A minibinder against a Flavobacterium CinA C-terminal domain-containing protein

The binder covered an exposed strand of the target, a CinA C-terminal domain-containing protein from Flavobacterium, together with the helices on either side and nearby loops. All structures and outcomes here were computed, so each verdict came from a prediction of the interface and none from an experiment.

Target sequence: MAIKIVLECAQQIAAHGYKIAFVESATAGRMCAEFSLSPLSGKFLHGGISCYEVFIKENILKVPHELIEKHTPESAEVTAALAKHSMQLFKCDIVVAVTGLVSFGGSETEEKPVGTIFIHMLFPCGCISDRKVFSGNPEDIVLQTVQHAAELIIRKLESMGSIPQHT

Starting binder, 65 residues: SSEMLKWLQETKKEKGFETIDELFDYLENKSKLDRVIRDNDGTATITYKVNGVEKIIIVKISQLQ

Computed backbone of the complex, before any changes:
Amino acid sequence: MAIKIVLECAQQIAAHGYKIAFVESATAGRMCAEFSLSPLSGKFLHGGISCYEVFIKENILKVPHELIEKHTPESAEVTAALAKHSMQLFKCDIVVAVTGLVSFGGSETEEKPVGTIFIHMLFPCGCISDRKVFSGNPEDIVLQTVQHAAELIIRKLESMGSIPQHT
Amino acid sequence: SSEMLKWLQETKKEKGFETIDELFDYLENKSKLDRVIRDNDGTATITYKVNGVEKIIIVKISQLQ
């Protein structure tokens, strides 16, 4: 079943004539897939990349090794770098990058427990940097992340005012 | 509030961050900020918690130089 808030988000993106791309570590492509279920996906969905391992972040997406060593792969800094570097590759209107911890065995700490998700979004007229801790099993965390990202996109797009016309 | 703005200014100076992005990322990693929304008009809308209660302030980026 398609997620209601994702379908609402898709309508807003398409109404603005925007193309969106997803750069997903923790969500591993699930966010892009959930947006693809929209009947409007052909109008707004540019694509995405699953950058699960550090190798992909460093060698494909060109995030500096030193940045990842200093901050860990699951951090505000690495998530922002993923978004910025991916925007240059995709050449689209919106990029959403996601890192975080959906299961044990990563960089979790007391201040960064399992369930911690970092999101960074680039828009034509600004950006969002977000950190939230979700609860539940790994799929619960992933799906809550997808819903949260859709809400953030809607709020940002609504704050921009006029909707451009695209065919 | 003005107290949160002053705290942000003092923290940036004390940590020696050169850019505002360094400050925001650091504070996000430390769970001191939940969200920063930046607009092209030079404003940042900052969401954080005090004793579990969500708070929001709007600042000009120029105030955090």

In the starting model, the binder's first strand and the loop after it, from Asp34 to Asn40, paired backbone to backbone with the target between Cys125 and Arg131. Side chains on that strand reached the target helix bearing Leu152, Arg155 and Lys156, while the binder's second helix lay against target Ala76 and Glu77. Each trial made one replacement in the binder and was compared with the baseline, the best design up to that point.

Trial 1. Ser31His was predicted to bind much more weakly than the starting design. In the loop between the binder's second helix and first strand, Ser31 had hydrogen bonded to target Arg131 and the backbone of target Glu111. With histidine, the binder could not be placed reliably. The ring was probably unable to reproduce the short-range bonds of a small hydroxyl group.

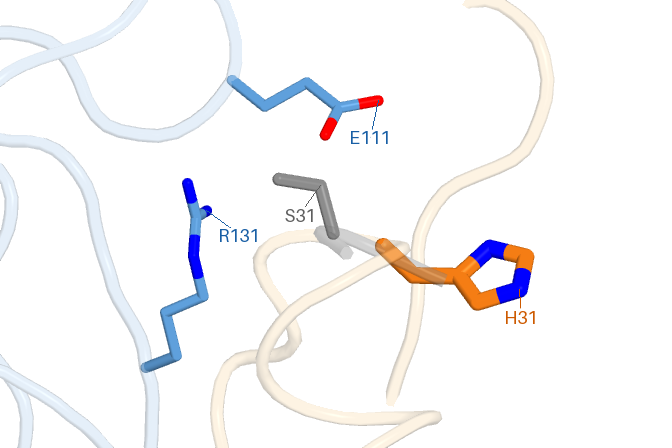
Ser31His laid onto the earlier pose near target Glu111 and Arg131, with the old side chain in gray, the new one in orange and target residues in blue. Each close-up shows one of several predicted models, with close polar atoms joined by dashes; the text counts only contacts that most of the models share.

Trial 2. Ser31Gly also gave much weaker predicted binding, with no dependable model of the complex. Glycine adds no bulk, so crowding could not account for both results at this position. Both replacements removed the hydroxyl, which suggested that its hydrogen bonds mattered, and glycine may also have loosened the loop.

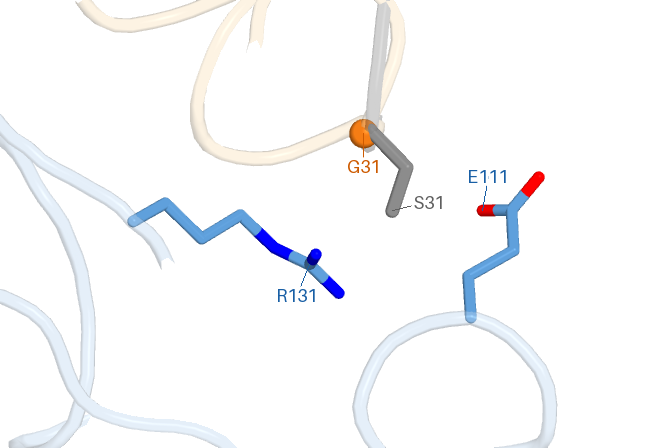
Ser31Gly laid onto the earlier pose, beside target Glu111 and Arg131.

Trial 3. With Arg38Gln, the binder was predicted to bind far more weakly. Arg38, on the first strand, had rested against target Cys127 and used its backbone to hydrogen bond with Cys127 and target Lys156. The variant's position on the target was uncertain. Glutamine could in principle make the same backbone bonds, so the contacts did not fully explain the loss.

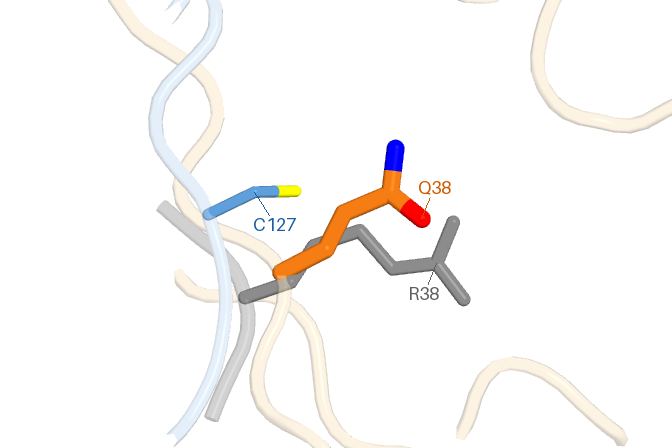
Arg38Gln next to target Cys127.

Trial 4. Asp25Phe was predicted to bind more tightly and became the baseline. On the second helix, Asp25 had lain against target Ala76 and Glu77, bringing two negative charges together. Phenylalanine kept both neighbors and also reached target Ala80 and His120. Relief of the repulsion and broader packing probably outweighed the loss of the bond from binder Ser31 to the backbone of target Glu111.

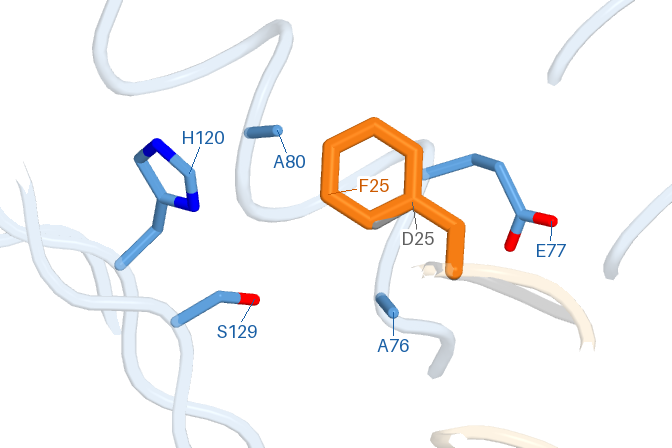
Asp25Phe among target Ala76, Glu77, Ala80, His120 and Ser129.

Trial 5. Predicted binding became much weaker with Asp39Tyr. Asp39, at the end of the binder's first strand, had formed a salt bridge with target Lys156, and the variant had no trustworthy placement. Tyrosine removed the charge and added a large, rigid ring that may have fitted poorly, but this trial could not separate those effects.

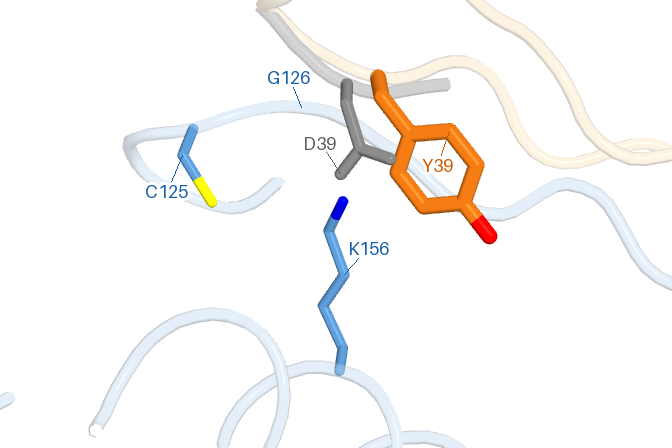
Asp39Tyr laid onto the earlier pose, with target Cys125, Gly126 and Lys156.

Trial 6. The Ile37Gly variant was predicted to bind far more weakly than the baseline. Ile37 had extended from the first strand to nestle against target Ile128 and Lys156, and without it the complex was poorly defined. Glycine offers no side chain for packing and favors strands much less than isoleucine does, so both effects may have contributed.

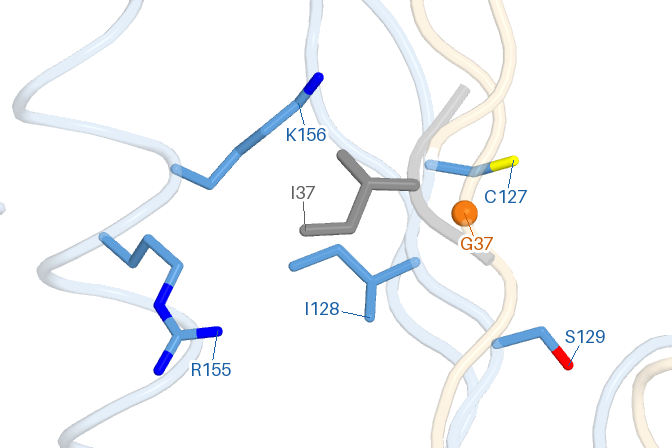
Ile37Gly laid onto the earlier pose, facing target Ile128, Lys156 and their neighbors.

Trial 7. Arg35Tyr weakened predicted binding sharply. From the first strand, Arg35 had touched target Ile128, Asp130 and Leu152 and formed a salt bridge with Asp130, although it lay near the like charge of target Arg155. Tyrosine contacted Asp130, Leu152 and Arg155 and hydrogen bonded to Arg155, which also gained a salt bridge with binder Glu54. However, binder Glu28 lost its contacts with target Ala76 and Asp130, suggesting that the ring had shifted how the binder sat.

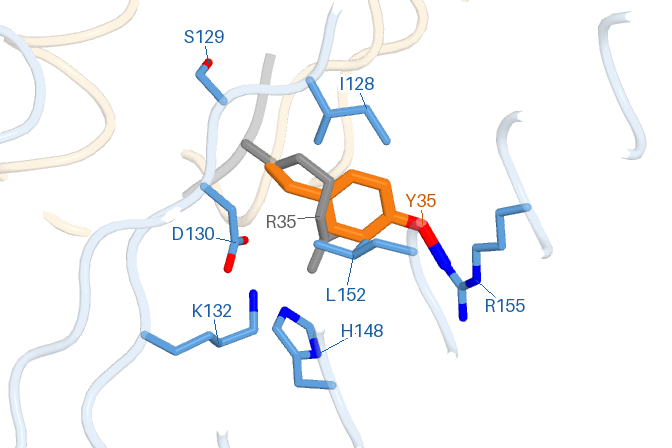
Arg35Tyr surrounded by target Ile128, Asp130, His148, Leu152 and Arg155.

Trial 8. Arg35Gln left predicted binding about the same, and the baseline kept arginine. Glutamine touched target Asp130 and hydrogen bonded to it, giving up the salt bridge and the packing against target Ile128 and Leu152. A positive charge therefore seemed dispensable here, perhaps because removing it also ended the repulsion from target Arg155.

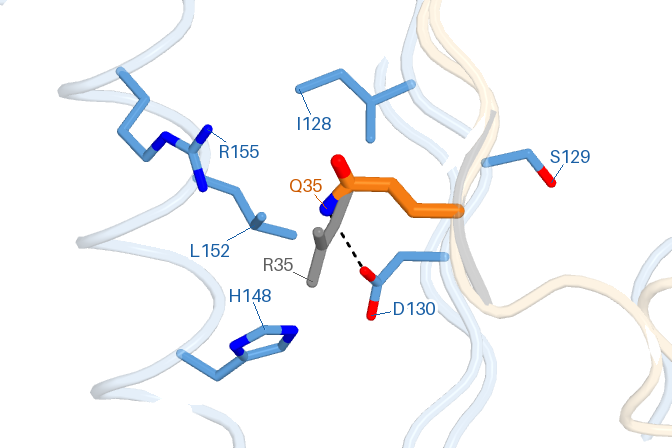
Arg35Gln with target Ile128, Asp130, Leu152 and Arg155.

Trial 9. Arg35His was predicted to bind much more weakly. Histidine hydrogen bonded to target Asp130 and Arg155 and lay against Asp130 and Leu152, and binder Ile37 gained contact with Arg155. Meanwhile, binder Lys49 came near the like charge of target Lys132, and binder Glu28 lost contacts with target Asp130 and Arg131. As with tyrosine, a ring appeared to disturb the wider interface despite making reasonable local bonds.

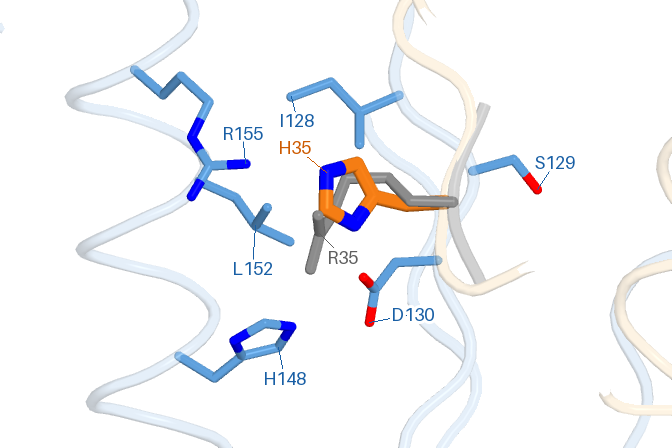
Arg35His near target Ile128, Asp130, Leu152 and Arg155.

Trial 10. Asp39Pro caused a large drop in predicted binding. The replacement removed the salt bridge partner of target Lys156, and no reliable bound arrangement emerged. Proline lacks a backbone amide hydrogen and restricts the chain, so it may have distorted the strand between binder Arg38 and Asn40, both of which had paired with the target's backbone.

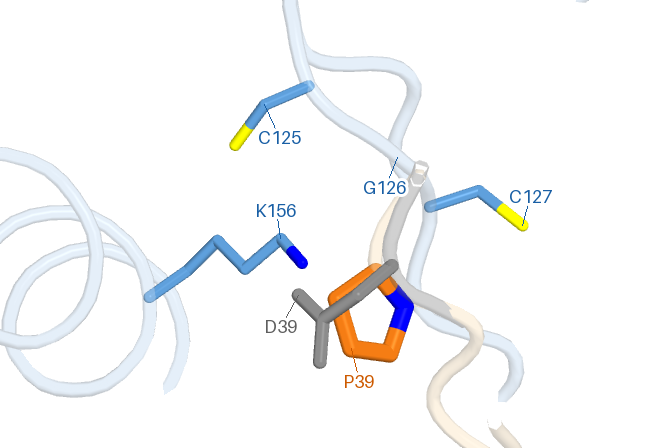
Asp39Pro laid onto the earlier pose, by target Cys125, Gly126, Cys127 and Lys156.

Trial 11. The binder carrying Glu28Arg was predicted to bind far more weakly. On the second helix, Glu28 had contacted target Ala76, Ser129, Asp130 and Arg131, hydrogen bonding to Ser129 and the backbone of Asp130. Arginine retained only the packing against Ser129 and a bond from its own backbone to Arg131, and binder Phe25 lost contact with target His120. The long, positive side chain may have been hard to accommodate so near Arg131.

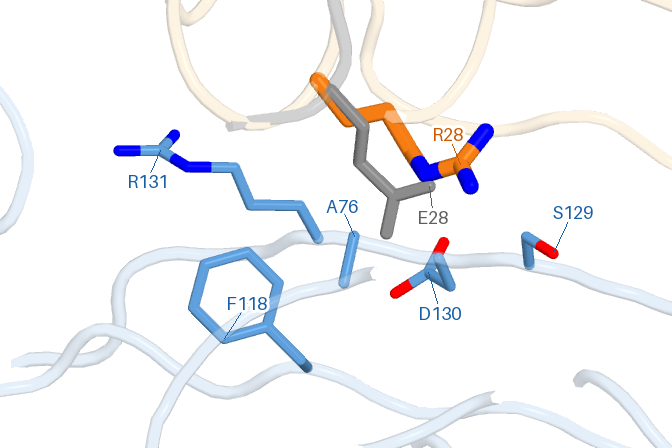
Glu28Arg opposite target Ala76, Phe118, Ser129, Asp130 and Arg131.

Trial 12. Val36Tyr was predicted to bind more weakly. This first-strand position kept its backbone pairing with target Ser129, and tyrosine added packing against the same residue, so the contacts did not explain the decline. One possibility was that compact, branched valine supported the strand better than a large ring did.

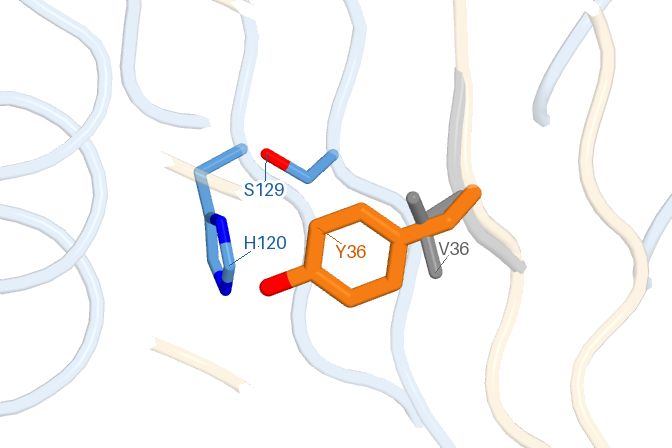
Val36Tyr beside target His120 and Ser129.

Trial 13. Much weaker binding was predicted for Arg38Pro. Arg38 had paired with the backbone of target Cys127, whereas the variant could not be positioned with any certainty. Proline cannot donate a backbone hydrogen bond and probably disrupted the pairing. Since glutamine had also fared badly, the arginine side chain itself may have mattered too.

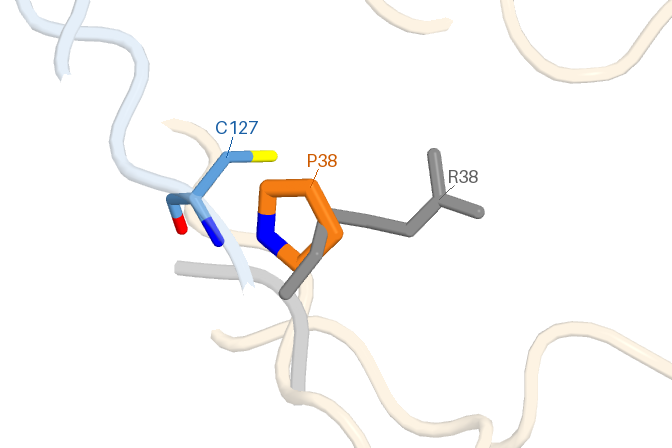
Arg38Pro laid onto the earlier pose, next to target Cys127.

Trial 14. Ile37Arg was predicted to bind much more weakly, and its placement on the target was unresolved. The replacement would have put a positive charge where isoleucine had met nonpolar Ile128 and positive Lys156 of the target. Together with the glycine result, this suggested a need for hydrophobic packing that size alone could not meet.

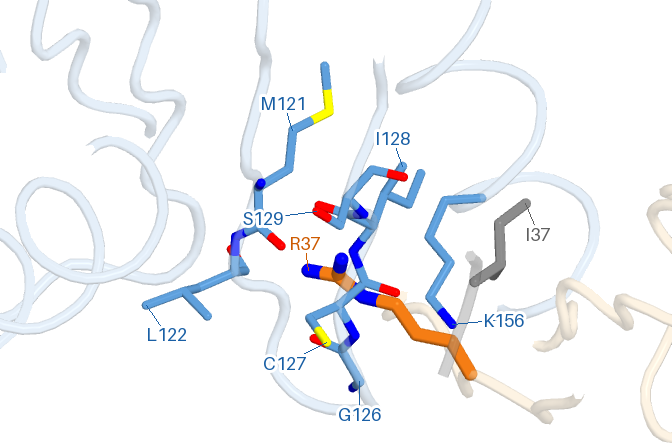
Ile37Arg laid onto the earlier pose, among target Leu122, Cys127, Ile128 and Lys156.

Trial 15. With Glu28Leu, the binder was predicted to bind more tightly, and this replacement joined Asp25Phe in the baseline. Leucine lay against target Ala76 and Ser129 and kept the bond from its backbone to target Arg131, but lacked glutamate's hydrogen bonds to Ser129 and the backbone of target Asp130. Those bonds were evidently dispensable. A medium-sized nonpolar group may have suited the site because it avoided the cost of drawing a charge out of water.

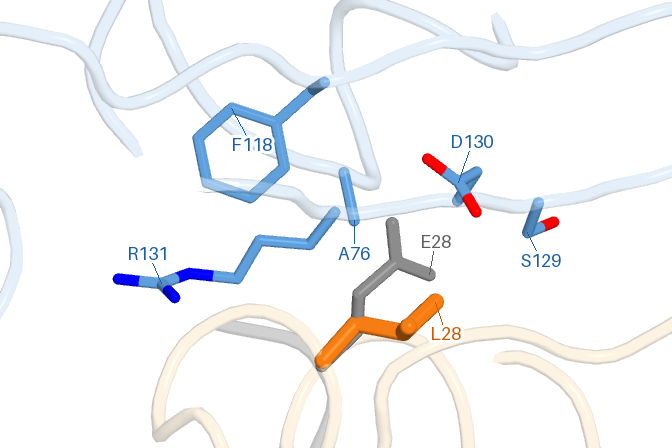
Glu28Leu opposite target Ala76, Phe118, Ser129, Asp130 and Arg131.

Trial 16. Glu10Asp made no appreciable difference to predicted binding and was not carried forward. Neither residue made a persistent contact with the target from this position in the binder's first helix. Shortening the side chain while keeping its charge presumably left the interface undisturbed.

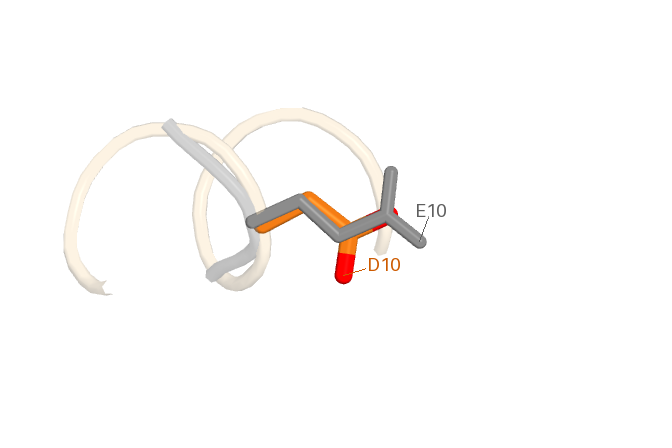
Glu10Asp, with no target residue near enough to be drawn.

Trial 17. Trp7Tyr was predicted to bind about as tightly as the baseline, which stayed in place. This first-helix position had no lasting contact with the target before or after the change. The smaller aromatic ring may have been adequate for whatever role tryptophan had within the binder.

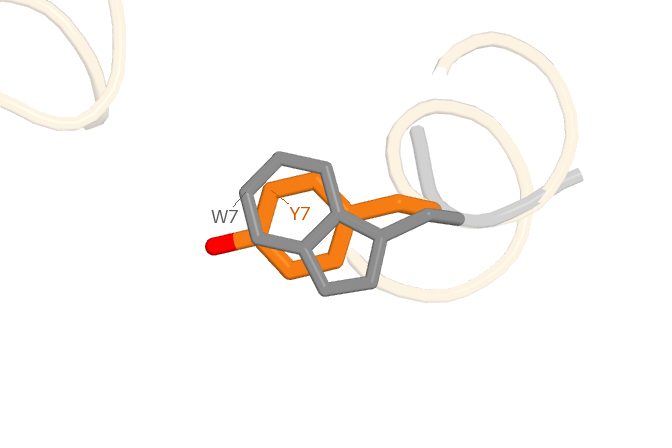
Trp7Tyr, with no target residue within drawing range.

Trial 18. Predicted binding was essentially unchanged by Asn29Asp, and asparagine was retained. On the second helix, Asn29 had hydrogen bonded to target Glu77 and the backbone of target Ala76. Aspartate kept the Ala76 bond but traded the other for a close approach of like charges. The contacts did not show why this cost so little.

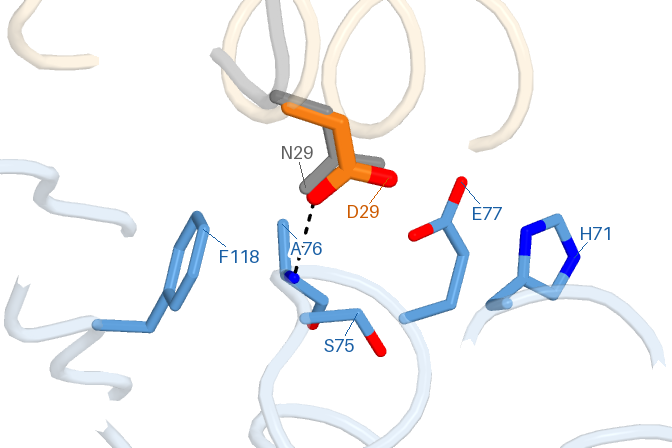
Asn29Asp near target Ser75, Ala76 and Glu77.

Trial 19. Asp39Leu came out roughly level with the baseline in predicted binding and was not kept. Leucine only grazed target Cys125, Gly126 and Lys156, and Lys156 lost both its salt bridge and its contact with binder Ile37. The salt bridge thus appeared optional, making shape or backbone effects the likelier reasons for the tyrosine and proline results.

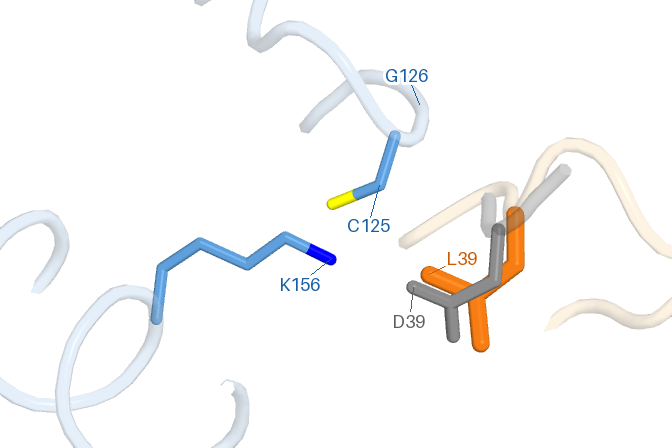
Asp39Leu beside target Cys125, Gly126 and Lys156.

The best design overall was that of trial 15, carrying Asp25Phe and Glu28Leu. It was predicted to bind much more tightly than the starting design, and its interface was modelled with confidence.

Final binder: SSEMLKWLQETKKEKGFETIDELFFYLLNKSKLDRVIRDNDGTATITYKVNGVEKIIIVKISQLQ

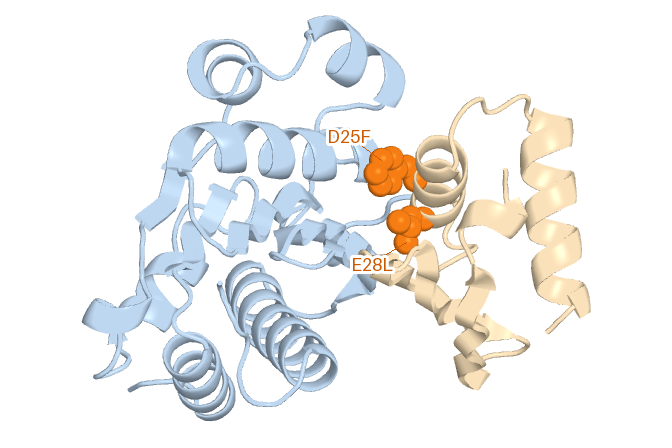
The whole final complex, with the target in pale blue, the binder in pale orange and the Asp25Phe and Glu28Leu side chains as orange spheres.

Overall, the predictions favored a binder that paired a strand with target Cys125 to Arg131 and presented nonpolar helix side chains to the patch around target Ala76. On the binder's helix, that meant an aromatic phenylalanine at position 25 and a medium-sized leucine at 28, both preferred to the charged residues tried there. Position 29 accepted asparagine or aspartate, each bonding to the target's backbone, and loop position 31 favored a small serine that could hydrogen bond to target Arg131.

Along the binder's strand, the predictions favored a flexible polar side chain at 35, arginine or glutamine, reaching target Asp130. They also favored compact valine at 36, hydrophobic isoleucine at 37 against target Ile128, and arginine at 38 against target Cys127. Position 39 tolerated aspartate or leucine, and conservative replacements at 7 and 10 mattered little. The predictions argued against rings at 35, tyrosine at 36 or 39, proline at 38 or 39, glutamine at 38, histidine at 31, glycine at 31 or 37, and arginine at 28 or 37.